Designing a minibinder against a DUF4440 protein

The target, a DUF4440 domain-containing protein from a Puniceicoccaceae bacterium: MDVLAAEFRAANQAESIEPMLALYALEGTTQNTRNMLKSAIYFELGMPIQKIEFEPLSGAPEEVIHYTHQGVEYGPTLTPGYRMRVRYRTEDGFESRFTIGQLDDGSWRIITSRPIPE

The starting design, a 94-residue minibinder: GDLVDLVESISGVPSDEEVVEEFYEYLQKKGAERIDEDLGLAILVLLVKGNSAGSPERARDAMKQVAEDMGVEYDDELAKYVERALEAYRELVQ

Computed backbone of the complex, before any changes:
């Protein structure tokens, strides 16, 4: 997980969308999902980071990446393993929360959603 | 519901379900010819994040970059639409 945090800081400092997208598990995602991810990423790129923390899953609803959109059921791109919290140095302490999982090689990636096969 | 779960899964910030659903309908109705569903959802994510961070400026700047990536010209019409959307969203959330 420390490797992911270091990569996240590096991509943020570079203010570069491509290295940041590379930290996501994108296999099977739609273009619409990737466009929405770009929105979220562009918003945060270059914001000074106060800290990055990892915590076990709490069972909170936002950790369960599962929804239906336009008749298509979506699920997580990896099995959820941990939460990653990124707090920024803003006046109000803005924080983004991510769910992360492991690839087959043991590397950690940020989870997003993809269509679940029928 | 499903739309707020979608938006929260991408934005990483909590959102009000009724506000998100109402505003998505607003975006679709007001932007029908210019704002397709993909662009509308991208805008919705930025409205949520901009409100959460207290930074409509960052939301505007990110919108310009996203529009460029999507091959959509960020002309005066789109800029006015985004400004109206930012204001309307802020009023809705209080």
């Amino acid at each position: 997980m420390d490797v992911l945090a270091a990569e996240f800081r590096a991509a943020n400092q570079a203010e570069s969308i491509e290295p940041m997208l590379a930290l996501y598990a994108l296999e099977g995602t739609t273009q619409n999902t990737r466009n929405m991810l770009k929105s979220a990423i562009y918003f945060e790129l270059g914001m000074p980071i106060q800290k990055i923390e990892f915590e076990p899953l709490s069972g909170a609803p936002e950790e369960v990446i599962h929804y239906t959109h336009q008749g298509v059921e979506y699920g997580p791109t990896l099995t959820p393993g941990y939460r990653m919290r990124v707090r920024y140095r803003t006046e109000d302490g803005f924080e983004s929360r991510f769910t992360i999982g492991q690839l087959d090689d043991g590397s950690w990636r940020i989870i997003t959603s993809r269509p679940i096969p029928e | 519901g499903d739309l707020v779960d979608l938006v929260e899964s991408i934005s990483g910030v909590p959102s009000d379900e009724e506000v998100v659903e109402e505003f998505y309908e607003y975006l679709q109705k007001k932007g029908a010819e210019r704002i397709d569903e993909d662009l509308g959802l991208a805008i919705l994510v930025l409205l949520v994040k901009g409100n959460s961070a207290g930074s409509p400026e960052r939301a505007r700047d990110a919108m310009k970059q996203v529009a460029e990536d999507m091959g959509v010209e960020y002309d005066d019409e789109l800029a006015k639409y985004v400004e109206r959307a930012l204001e309307a969203y802020r009023e809705l959330v209080q």

The site centered on a helical stretch of the target from Asn32 to Glu44, flanked by strand and loop residues including Tyr67, His69, Phe94 and Arg97. The binder's first helix lay against Met36, Leu37 and Tyr67, its third ran along Met36, Ser39 and Phe43, and its fourth covered Tyr42 and Phe43. All structures and binding outcomes here were computed, not measured. Every change was made in the binder, starting from the best design so far.

1. K49W and S52L, both in the third helix, weakened the modelled interaction. Trp49 kept lysine's packing and reached the target's Phe94, which Leu52 touched as serine had. But a hydrogen bond replaced the salt bridge to the target's Glu44, and the bond to Ser96 disappeared. Extra hydrophobic bulk may have been a poor trade for those polar contacts.

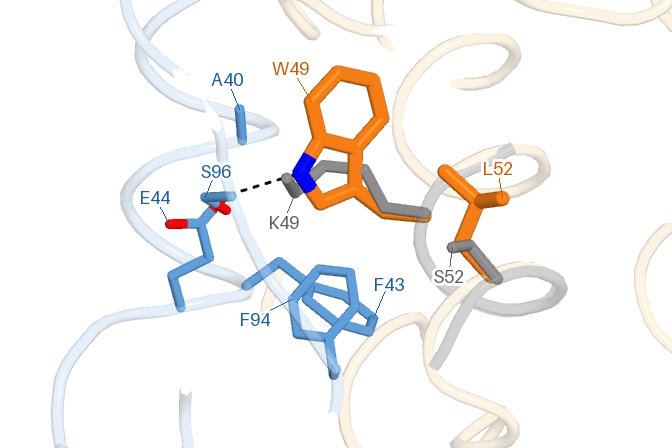
K49W and S52L near the target's Phe43, Glu44 and Phe94, with old side chains in gray, new ones in orange and target residues in blue. Each close-up shows one of several predicted models, with close polar atoms joined by dashes; a bond that most other predictions lack is treated as absent in the text.

2. L6M and G12N gave a predicted gain, and both were carried forward. Met6, in the first helix, met the target's Met36, Tyr67 and His69, just as leucine had. In the following loop, Asn12 kept the backbone hydrogen bond to the target's Arg97 and added packing on Phe98. Having a side chain there plausibly helped, though neither change was tested alone.

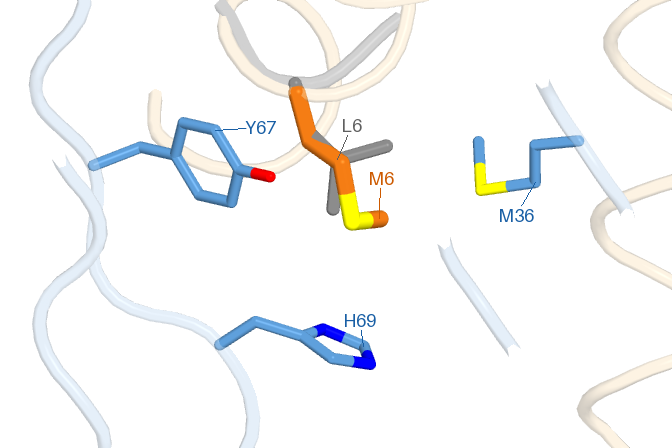
L6M beside the target's Met36, Tyr67 and His69.

3. I10P and V45I were strongly disfavored by the calculation, which could no longer place the binder reliably. Ile10 had rested on the target's Thr33, Met36 and Leu37, and Val45 on Met36, Ser39 and Ala40. Proline lacks a backbone amide hydrogen and may have disrupted the first helix, while isoleucine may have crowded the third.

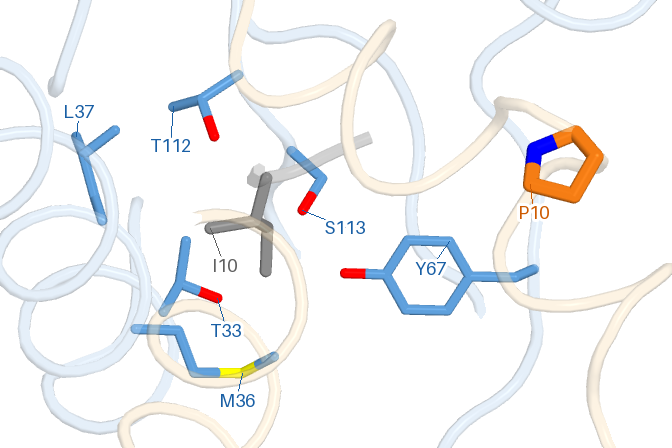
I10P laid onto the earlier design's pose, near the target's Thr33, Met36 and Leu37.

4. With V13S and K49N, predicted binding was much weaker. Ser13 lost valine's hold on the target's Phe94. The short, neutral Asn49 still touched the target's Phe43 but no longer reached Ala40 or Glu44. The binder also shifted, and its first helix lost contacts with the target's Thr68 and Met36.

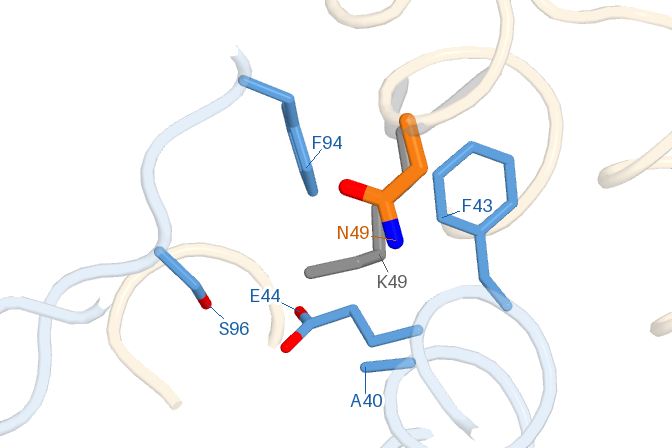
K49N with the target's Ala40, Phe43 and Glu44.

5. L41I and V66E left the modelled interaction about the same, and neither was kept. Ile41 only grazed the target's Met36, where leucine had packed. In the fourth helix, Glu66 gave up packing on the target's Tyr42 and accepted a hydrogen bond from Ser39, perhaps an even exchange.

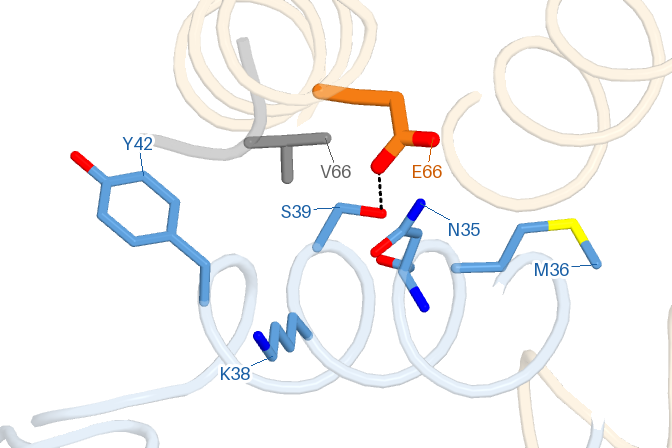
V66E near the target's Ser39 and Tyr42.

6. S11V and G50I brought a predicted loss. Both positions were peripheral: Val11 brushed the target's Glu44 where serine had brushed Ala40, and residue 50 remained at the fringe of Phe43. Meanwhile, the binder's Ile10 lost its packing on Thr33, and Lys49 its packing on Glu44. The branched side chains may have unsettled their neighbors while burying little themselves.

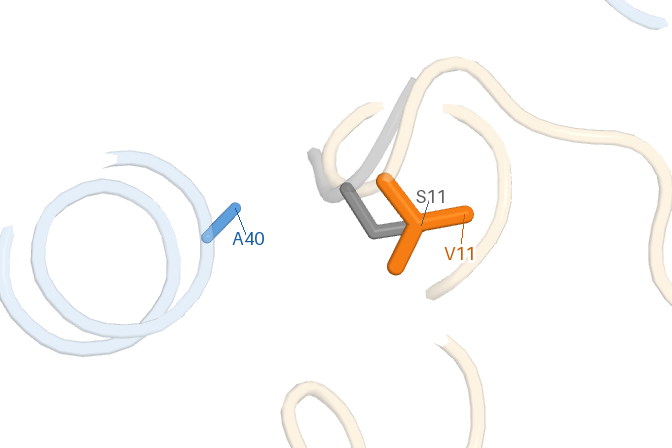
S11V near the target's Ala40.

7. I10F and K49A made the modelled interaction far weaker. Phe10 covered the same target residues as isoleucine: Thr33, Met36 and Leu37. Ala49 retained only Phe43, losing Ala40 and the Glu44 salt bridge. That was the most visible damage, but this pairing could not establish the cause.

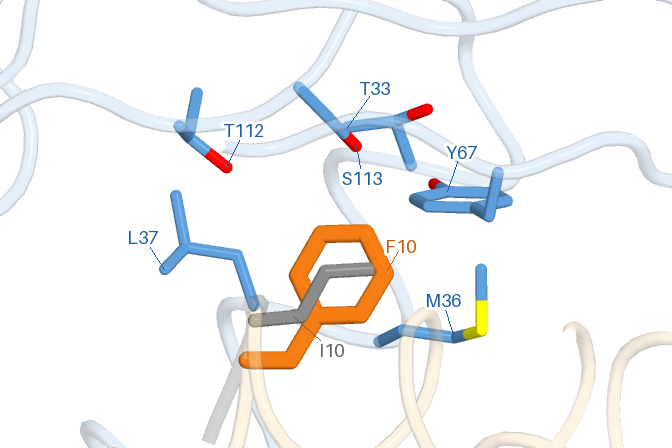
I10F against the target's Thr33, Met36 and Leu37.

8. S11A, R34K and K49A left predicted binding essentially unchanged and were not adopted. Ala11 stayed peripheral, and loop residue 34 had no lasting target contact before or after. Ala49 again lost the salt bridge to the target's Glu44, so that bridge was apparently dispensable here. Its loss alone therefore seemed insufficient to explain the earlier setbacks.

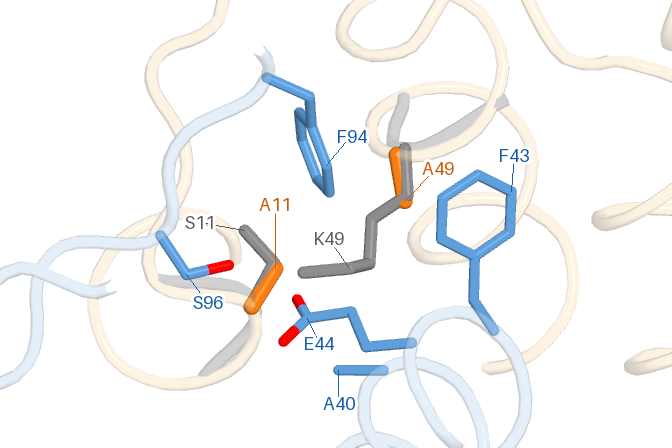
K49A and S11A near the target's Ala40, Phe43 and Glu44.

9. S9L, S11F and R58K were disfavored by the calculation. Leu9 extended from the target's Ile65 to neighbors including Tyr67 and Pro76, and Phe11 settled on Met36 and Leu37. Lys58 preserved arginine's contacts. However, the binder's Asp2 let go of the target's Thr68, and Met6 of Met36, suggesting that the added bulk displaced the first helix.

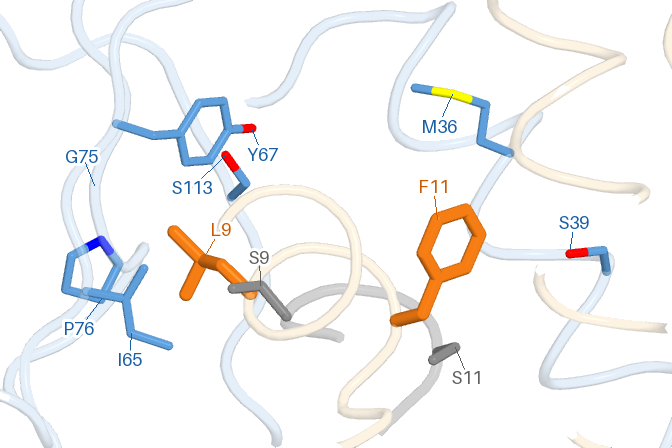
S9L and S11F among the target's Met36, Ile65, Tyr67 and Pro76.

10. R58L and V66L, in the fourth helix, made no real difference to predicted binding and were set aside. Leu58 stayed on the target's Phe43 but lost arginine's packing on Met47 and its hydrogen bonds to the backbone of Phe43 and Leu45. Leu66 matched valine on the target's Ser39 and Tyr42. Those backbone bonds seemed expendable, perhaps because they competed with water.

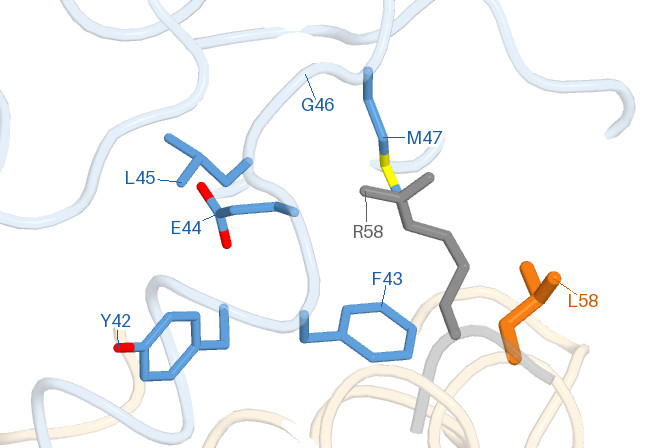
R58L near the target's Phe43, Leu45 and Met47.

11. D38K and V45Y produced a large predicted loss. Lys38 still touched the target's Asn32 despite the charge reversal. Tyr45 kept Met36 but lost valine's contacts with Ser39 and Ala40, and the binder's Ala42 lost its backbone hydrogen bond to Ser39. The ring may have been too large for the space between the helices.

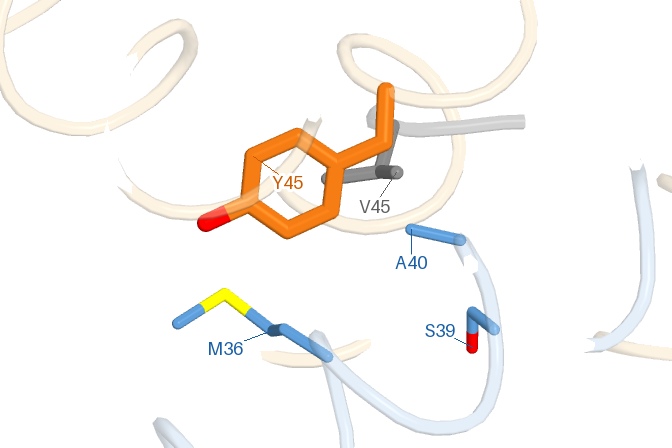
V45Y facing the target's Met36, Ser39 and Ala40.

12. V4Q and A42I strengthened the modelled interaction, making this variant the best design so far. Residue 4 had no consistent target contact in either form. In the third helix, Ile42 exchanged alanine's backbone hydrogen bond to the target's Ser39 for packing on Asn35 and Met36. Filling space beside the flexible, nonpolar methionine was the likelier source of the gain.

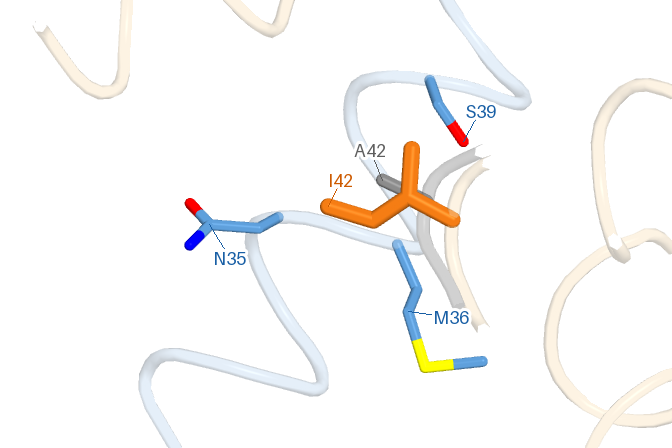
A42I beside the target's Asn35, Met36 and Ser39.

13. With D5R, I10F and F23A, predicted binding was stronger, and all three were kept. Phe10 held the target's Met36 and Leu37 and added Thr33, which isoleucine had lost in the previous variant. Arg5 only skimmed the target's His66 and Tyr67, whereas aspartate had packed on Tyr67. Residue 23, in the second helix, stayed off the interface. I10F had also featured in a large loss in variant 7, so its value probably depended on the surrounding sequence.

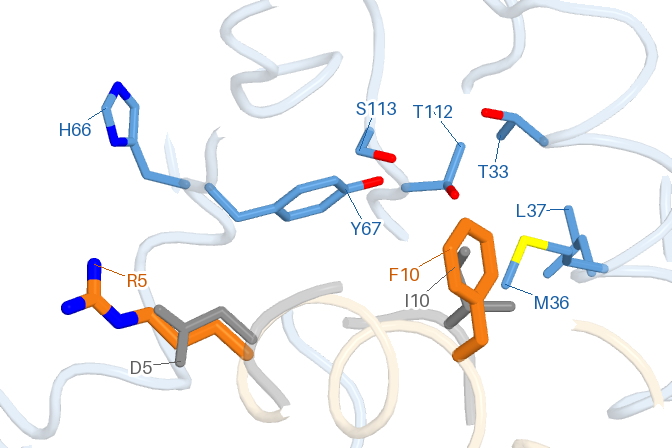
I10F and D5R with the target's Thr33, Met36, Leu37, His66 and Tyr67.

14. A59E and D69E, in the fourth helix, sharply weakened predicted binding. Glu69 preserved the salt bridge to the target's Lys38 and the hydrogen bond to Tyr42, while Glu59 touched Phe43 as alanine had. These contacts did not account for the loss, though burying a carboxylate against a nonpolar ring could have been costly.

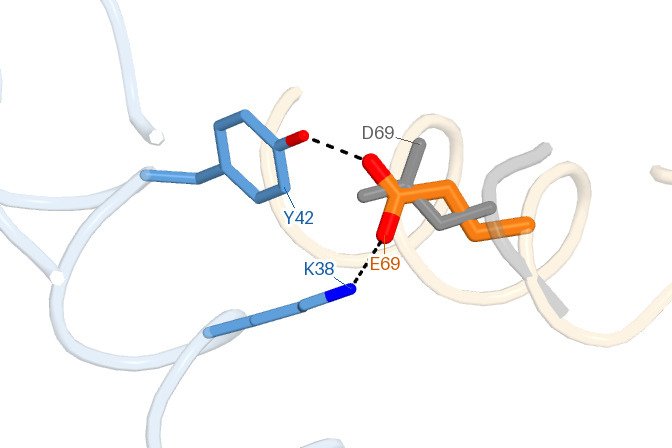
D69E beside the target's Lys38 and Tyr42.

15. V45W and L46Y were heavily disfavored by the calculation. Valine had by then only grazed the target, whereas Trp45 pressed on its Ser39, Ala40 and Phe43. Tyr46 lost leucine's packing on Ser39 and Phe43, and the binder's Asp69 lost its salt bridge to Lys38. Adjacent large rings probably overfilled the middle of the interface.

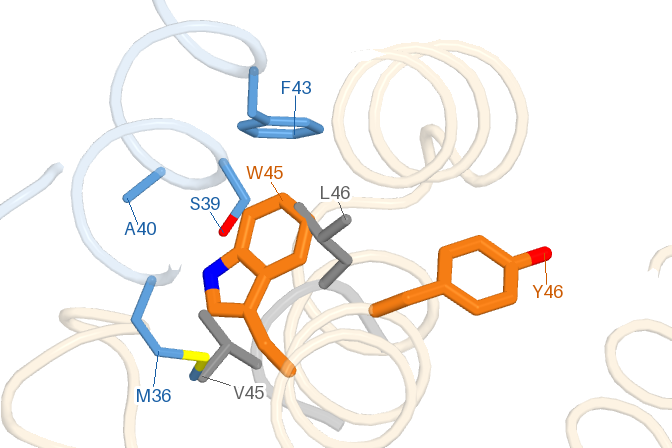
V45W and L46Y near the target's Ser39, Ala40 and Phe43.

16. K49E, V66L and M70K led to a large predicted loss, with no dependable bound arrangement. Glu49 would have faced a like charge in the target's Glu44, and Lys70 put a charge where methionine had packed on Asn35. Both were likelier causes than Leu66, which had been tolerated against the target's Ser39 and Tyr42 in variant 10.

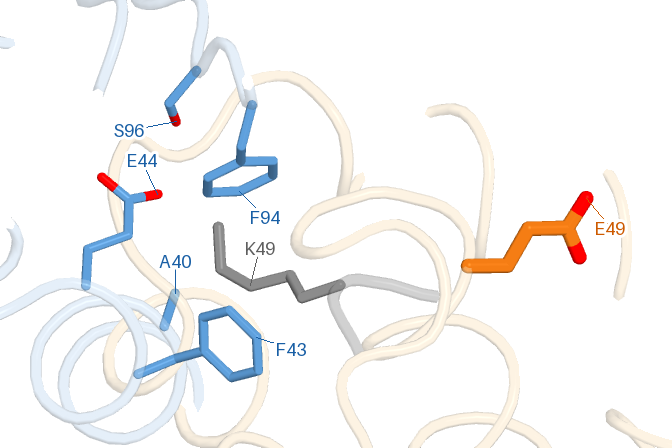
K49E laid onto the earlier design's pose, near the target's Phe43 and Glu44.

17. After S9T and N12S, the modelled interaction held roughly steady, and neither was retained. Thr9, like serine, only brushed the target around Ile65 and Tyr67. Ser12 lost side-chain packing on the target's Arg97 but kept the backbone bond to it and the packing on Ser96 and Phe98, so a smaller polar residue appeared sufficient.

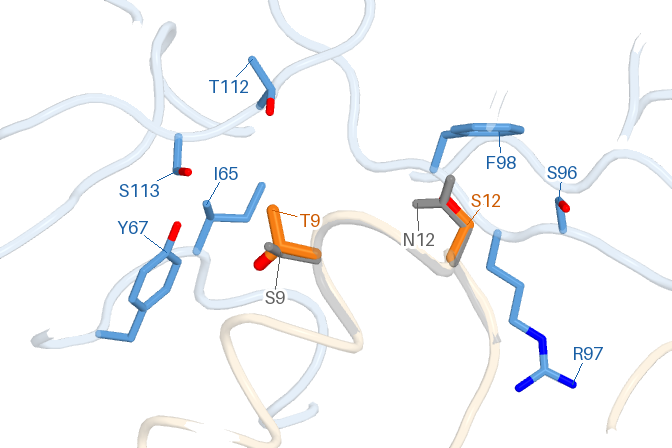
N12S and S9T near the target's Ile65, Tyr67, Ser96, Arg97 and Phe98.

18. D38E and L41D gave neither a clear predicted gain nor a loss, and were not kept. Glu38 stayed on the target's Asn32 and added a hydrogen bond to Asn35. Asp41 still touched Met36 and now bonded to His69. The new bonds may merely have repaid the cost of stripping water from the carboxylates.

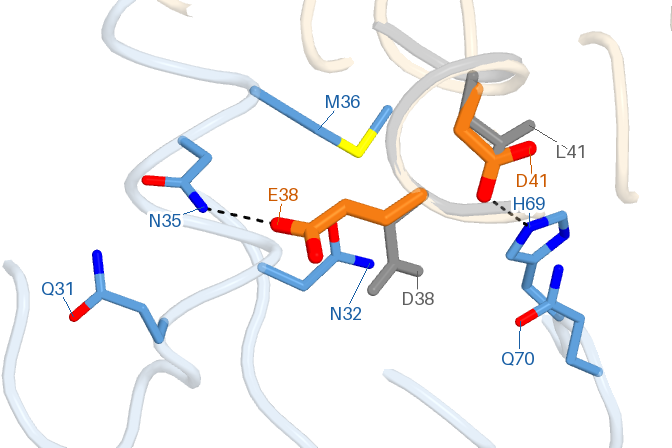
L41D and D38E with the target's Asn32, Asn35, Met36 and His69.

Variant 13 was the best overall, with a confidently modelled interface and much stronger predicted binding than the start. It carried V4Q, D5R, L6M, I10F, G12N, F23A and A42I.

The final design: GDLQRMVESFSNVPSDEEVVEEAYEYLQKKGAERIDEDLGLIILVLLVKGNSAGSPERARDAMKQVAEDMGVEYDDELAKYVERALEAYRELVQ

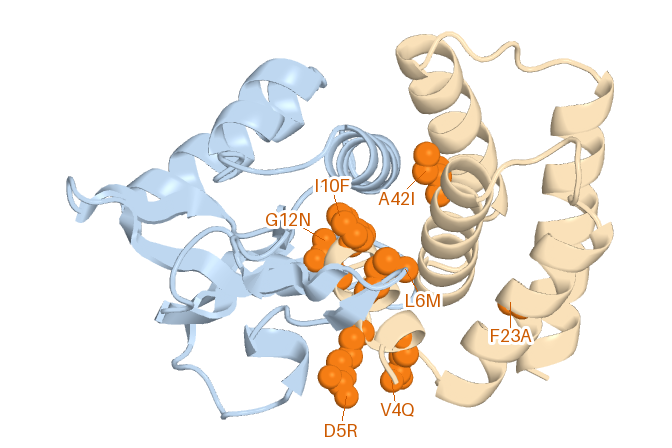
The final complex, with the target in pale blue, the binder in pale orange and side chains that differ from the start as orange spheres.

For this target, the predictions favored close nonpolar packing along the central helix. The binder's Phe10, Leu41 and Ile42 covered the target's Met36, while Leu46 and alanines at 53, 59 and 62 surrounded Phe43. At the flanks, the binder's Met6 rested on Tyr67 and His69, and Val13 on Phe94. A small polar residue suited position 12, where the backbone paired with the target's Arg97. The favored design also set Lys49 against the target's Glu44 and Asp69 against Lys38, although the former bridge was not always needed. Binder positions 41, 58 and 66 tolerated some variety.

The predictions argued against larger residues at binder position 45, especially aromatics, along with tyrosine at 46, proline at 10, bulk at 11, and glutamate at 49 or 59. Each appeared only alongside other changes, so these cautions remain inferences. Added contacts tended to be disfavored when they came at the expense of existing ones.